Substitutions in a minibinder against gamma-glutamylcyclotransferase

The target was gamma-glutamylcyclotransferase from Persicimonas caeni. Its site was a mostly helical surface, with a hydrophobic patch bordered by charged and polar side chains. All structures and outcomes here were computed, with no measured affinities behind them.

Target sequence: MTVRTEQMTRLFVYGTLRPSESRWPAIEEFVARAEPAKLEGFRMHALPEGYPAIEPGQGEVIGTLLHLEPALVVAALAKADQIEGYIEGSPDSLYERVVVDVGGADAYTYVYHPNRRDHLHTRGRLIESGDWLNRG

Starting binder, 72 residues: SLFEFLMKILEILLKYLEEQMKKGELDEEEEEEIKKIVAEILYIMVENFGDNEEVKKMVKRFKKYLKEQRKQ

Predicted complex (target, then binder):
Amino acid sequence: MTVRTEQMTRLFVYGTLRPSESRWPAIEEFVARAEPAKLEGFRMHALPEGYPAIEPGQGEVIGTLLHLEPALVVAALAKADQIEGYIEGSPDSLYERVVVDVGGADAYTYVYHPNRRDHLHTRGRLIESGDWLNRG
Amino acid sequence: SLFEFLMKILEILLKYLEEQMKKGELDEEEEEEIKKIVAEILYIMVENFGDNEEVKKMVKRFKKYLKEQRKQ
């Protein structure tokens, strides 16, 4: 039996992993190209820890769609997961990696873990622009 | 050490790929197998030593090779 799967090579980033932001150097080596993009149906908060988080909701998130080098995607996602604190199946994950639609294309992105909703809503500040780089 | 061993293997394989590409002599099947091995070693290195600058340089070197290969 032969299984062929299409590997997802797109990663939407909206915070510290965006080009020129603090964590970009940790993932840059895996990226083939990057382009401006928007994610609809999500809203963004600034957290007191100094980074943003998004969740489903009314709004638009401004970010960058990263096109990962195909031969490096597994390594890239391992690194991004480490940075975002995503551990598959763990209720203690900081973020979850999910598949979302970005301008008609599927992409990975990191959403705040649902178990952390109270922290997001009580300590987070809504970023009305949807843009970490224009957070007021 | 495991790090030094894996870095040496990466250097050998990447140098081989780069040299064979310049000569135009690389077998497509052999090339794909070697690229898979490089990708697997890099994954292990990123998992265990991801912030190490030498590892990052090797990832960038492989990415450059892949981009140049696609132009041929």

The binder met the site with its second and third helices. From helix 2, Tyr43 lay against target Val74, Ala75 and Ala78, and Val46 against Phe30, Ala75 and Lys79. From helix 3, Val59 and Phe62 met target Leu72. Salt bridges joined binder Asp51 to target Lys79 and binder Arg70 to target Glu69. Each step modified the best design so far, called the parent.

Step 1 combined L42Y, D51N and K63R and ranked far worse than the parent. Binder Leu42 had grazed target Leu72, and Lys63 had hydrogen-bonded to the backbone of target Glu28, Glu29 and Val31. The variant had no reliable pose. Losing the Asp51 charge or fitting in two larger side chains could have been responsible.

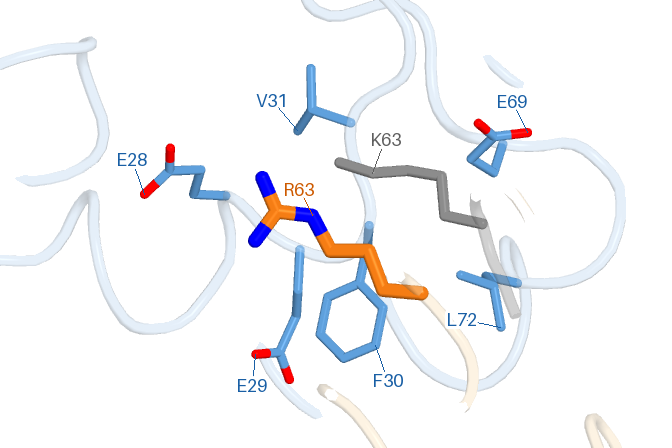
K63R, with the old side chain gray, the new one orange, and target residues including Glu28, Glu29 and Val31 blue. These views use one predicted model apiece and draw its polar contacts as dashes; only those that persist from model to model count as bonds in the text.

Step 2, with K56R, V59F and R70K, also ranked far worse. Binder Lys56 had bonded to the backbone of target Pro25, while Val59 had nestled against Glu29, Phe30 and Leu72. The new complex was uncertain. With both charges preserved, crowding by the phenyl ring was a plausible cause.

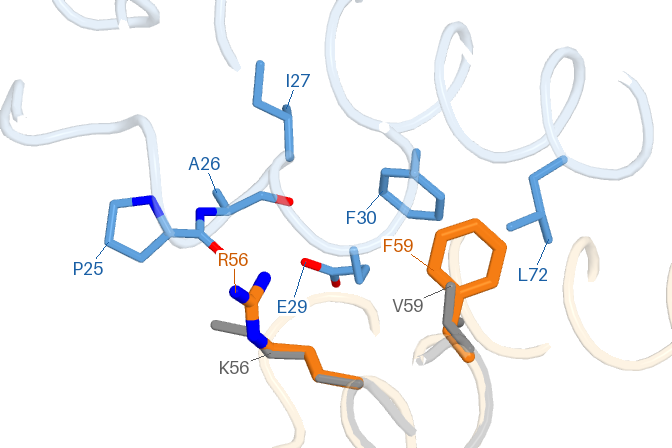
V59F and K56R laid onto the parent's pose, near target Pro25, Glu29, Phe30 and Leu72.

In step 3, G50R, L66V and R70M gave a much worse ranking. Binder Gly50, in the loop between the contacting helices, had only brushed target Lys79, while Leu66 and Arg70 had both engaged Glu69. No dependable placement emerged. Methionine could not keep the salt bridge, and replacing glycine may have strained the loop.

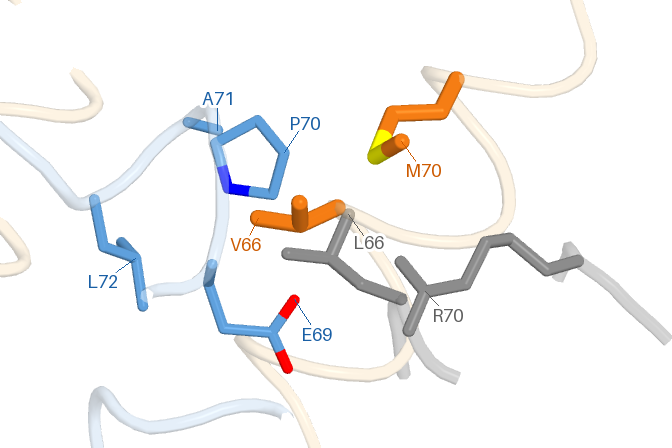
L66V and R70M beside target Glu69 and Ala71.

Step 4 introduced V46L, K56M and L66A, and the ranking fell steeply. The binder could no longer be placed with confidence. Leucine may have been too long for the space Val46 had filled beside target Phe30. Methionine also lacked the amine that had reached target Pro25, and alanine offered less surface to Glu69.

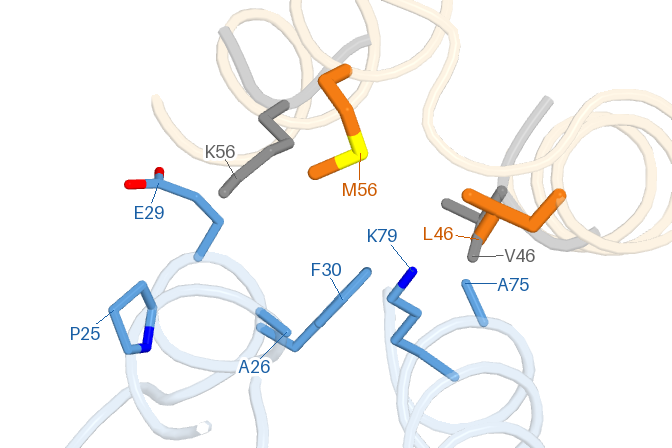
V46L and K56M with target Pro25, Glu29, Phe30, Ala75 and Lys79.

E47Q, D51E and V59M, in step 5, ranked far worse. Binder Glu47 had made no lasting contact, so suspicion fell on lengthening the salt-bridging Asp51 or the packed Val59. Without a trustworthy pose, neither explanation could be checked.

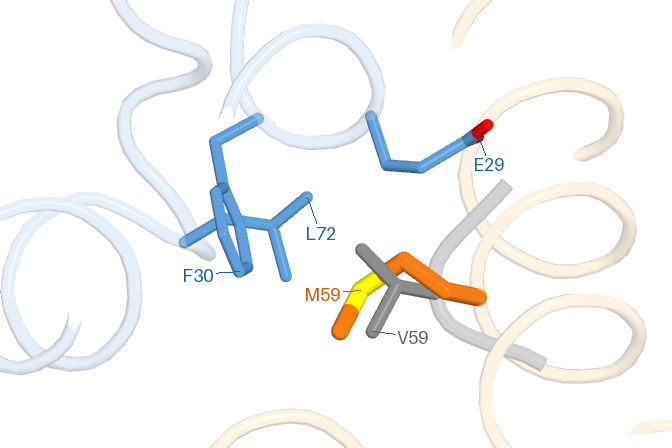
V59M among target Glu29, Phe30 and Leu72.

Step 6 paired E19D with F62V and ranked far below the parent. Binder Glu19, in helix 1, had no steady target partner, whereas Phe62 had rested on target Ala71 and Leu72. The variant's position was unresolved, and the loss of aromatic surface over this hydrophobic patch seemed the likelier cause.

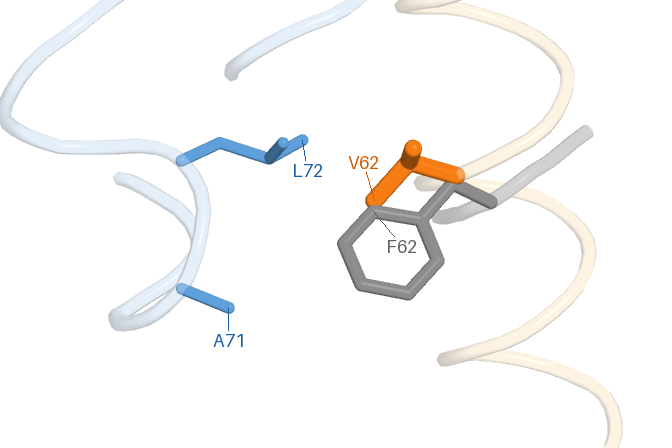
F62V next to target Ala71 and Leu72.

With D51N and L66K, step 7 ranked much worse. Asparagine removed the charge that had paired with target Lys79, and lysine replaced a leucine that had leaned on Glu69. Although lysine might in principle have attracted that glutamate, no convincing complex was predicted.

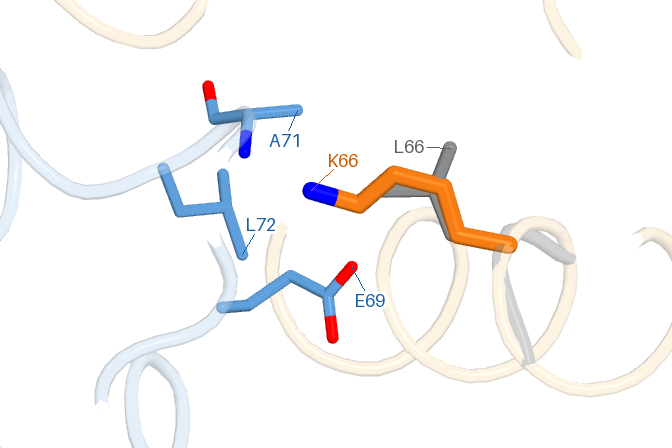
L66K superimposed on the parent's pose, near target Glu69, Ala71 and Leu72.

Step 8 brought in A39E, D51L and R70H and ranked far worse. Binder Ala39 had lightly touched target Ala71, a nonpolar neighbor probably ill suited to glutamate. The other substitutions changed the binder's side of both salt bridges. The new contacts could not be established.

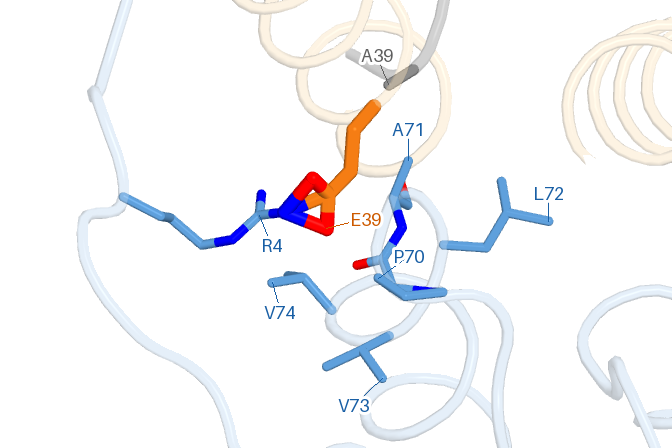
A39E with target Arg4, Ala71, Val74 and their neighbors.

Step 9 combined E47A, K56S and V59T and ranked better. Binder Ala47 made a backbone hydrogen bond to target Gln82, where Glu47 had held no steady contact. Neighboring Val46 gained one too, while losing its packing against Ala75. Ser56 hydrogen-bonded to target Glu29, replacing the lysine's packing there and its bond to Pro25. Thr59, nearly the shape of valine, kept the contacts with Glu29, Phe30 and Leu72. Shorter side chains may have let the helices settle better, though no substitution could be credited alone. All three were carried into the new parent.

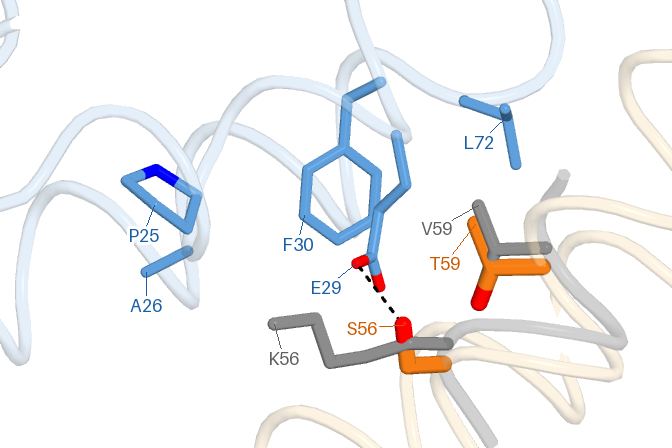
V59T and K56S near target Pro25, Glu29, Phe30 and Leu72.

Against this parent, A47K and R70Y in step 10 ranked far worse. Binder Lys47 lost the backbone bond and only skimmed target Gln82. Tyr70 lay against target Glu69 and hydrogen-bonded to it, but that neutral contact may have been a poor exchange for a salt bridge.

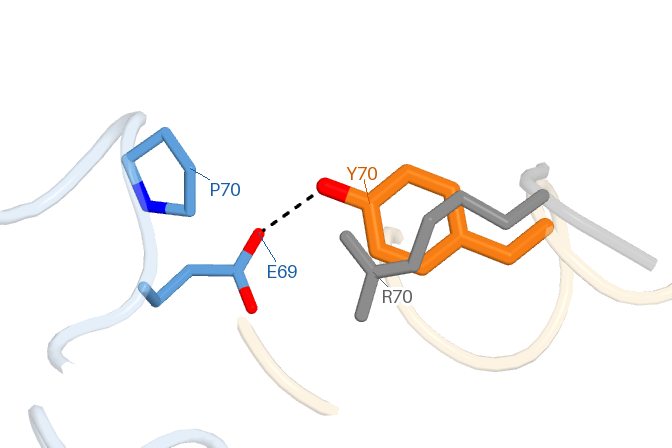
R70Y beside target Glu69 and Pro70.

Step 11, comprising A47D, K60R and L66R, ranked much worse. In the parent, these binder positions had contacted target Gln82, Glu29 and Glu69, respectively. The variant found no credible pose, which suggested that placing arginines near glutamates was not sufficient.

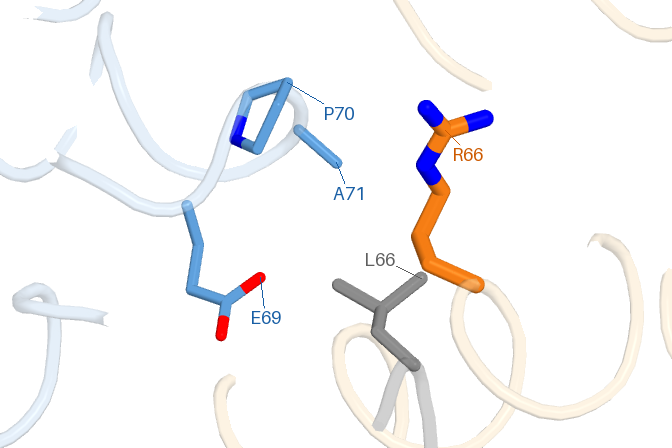
L66R with target Glu69, Pro70 and Ala71.

Step 12 joined L66R to R70N, and the ranking again dropped sharply. Target Glu69 had received packing from binder Leu66 and a salt bridge from Arg70. Moving the arginine one helical turn earlier apparently did not replace that arrangement, although the pose was too uncertain to show why.

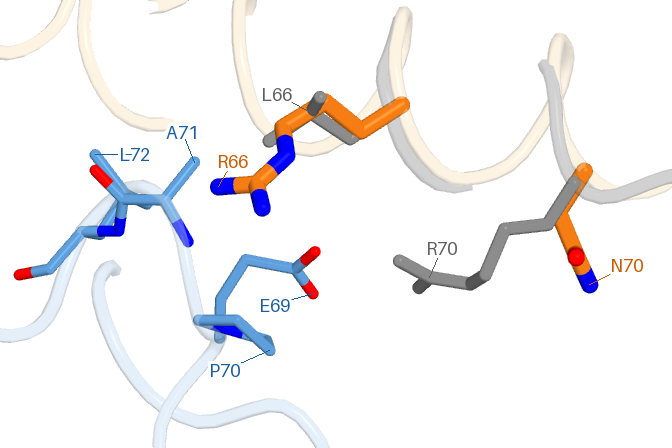
L66R and R70N overlaid on the parent's pose, near target Glu69 and Ala71.

G50Y, T59I and K63N ranked worse in step 13. Binder Tyr50 lay against target Gln82, giving up the backbone hydrogen bond that Gly50 had made to Lys79 in this parent. Ile59 kept the same partners as threonine. Asn63 touched target Leu72 and bonded to the Glu29 backbone, but no longer to Glu28 or Val31. The lost hydrogen bonds probably outweighed the new packing.

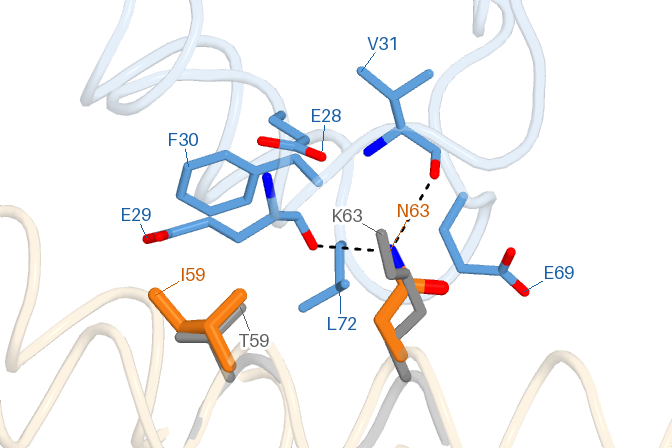
K63N and T59I with target Glu28, Glu29, Val31 and Leu72.

Step 14 made the substitutions L42F, Y43K and L66Q and ranked far worse. Binder Leu42 had just reached target Leu72 and Ala75, Tyr43 had covered Val74, Ala75 and Ala78, and Leu66 had met Glu69. No reliable complex resulted. Putting a charge over the nonpolar patch in place of the tyrosine ring was one likely cost.

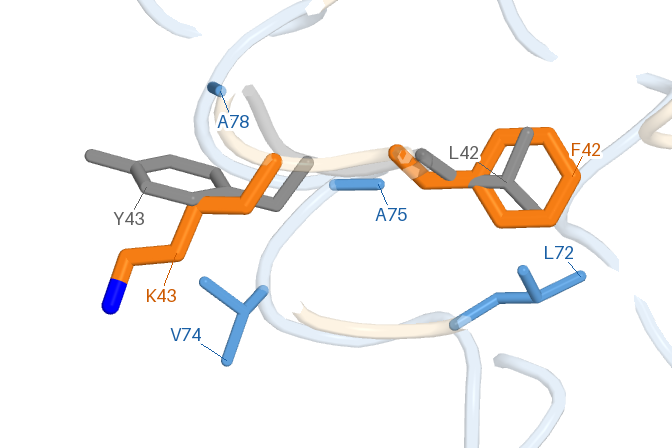
Y43K and L42F laid onto the parent's pose, facing target Leu72, Val74, Ala75 and Ala78.

In step 15, E53P and K67Q ranked better. Binder position 53 had no steady target contact before or after, and Gln67 gained only a faint touch on target Ala32 and Glu69. Elsewhere, binder Val46 regained its packing against Ala75, and Lys63 lost its bond to the Glu29 backbone. These contacts did not clearly explain the gain, though proline near the start of helix 3 may have steadied the fold. Both substitutions were kept.

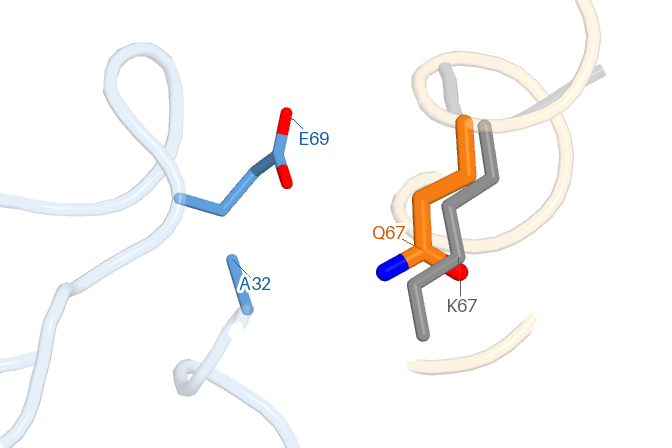
K67Q near target Ala32 and Glu69.

Step 16 combined A47D, S56D and K60L and ranked far worse. Binder Asp47 lost the backbone bond to target Gln82, and Val46 slipped off Ala75. Asp56 put a negative charge close to target Glu29, where serine had made a hydrogen bond. Leu60 still lay against Glu29 but lacked the lysine's positive charge, so repulsion probably contributed.

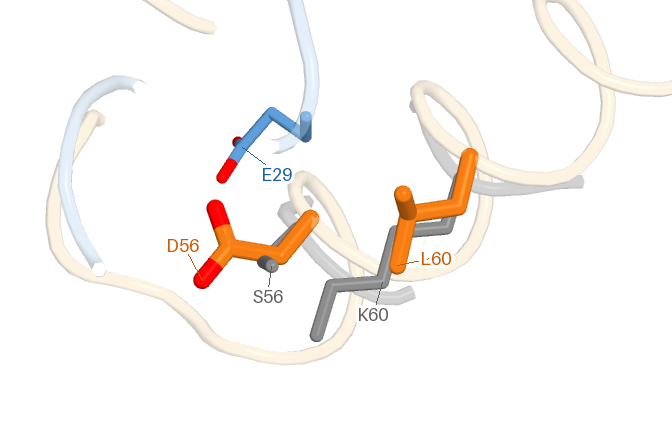
S56D and K60L around target Glu29.

The best design came from step 15 and carried E47A, E53P, K56S, V59T and K67Q. It ranked far better than the start, with a confidently predicted interface.

Final binder: SLFEFLMKILEILLKYLEEQMKKGELDEEEEEEIKKIVAEILYIMVANFGDNPEVSKMTKRFKKYLQEQRKQ

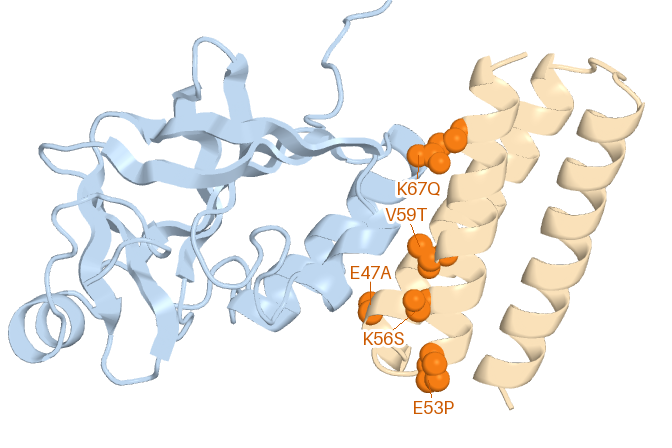
The final complex, with the target pale blue, the binder pale orange, and side chains that differ from the start as orange spheres.

The predictions favored a binder that covered the target's hydrophobic patch with aromatic rings at positions 43 and 62 and compact, beta-branched side chains at 46 and 59. Around that core, they favored binder Asp51 opposite target Lys79, Leu66 and Arg70 against Glu69, and a long Lys63 reaching the backbone of Glu28 and Val31. Small binder residues suited the remaining hydrogen bonds: Ala47 to target Gln82, Gly50 to Lys79, and Ser56 to Glu29, with binder Lys60 alongside.

Designs ranked worse when they enlarged the compact positions, removed the aromatic rings, disturbed the salt bridges or brought an acid close to target Glu29. Because every step changed several residues together, these preferences remained inferences about individual positions.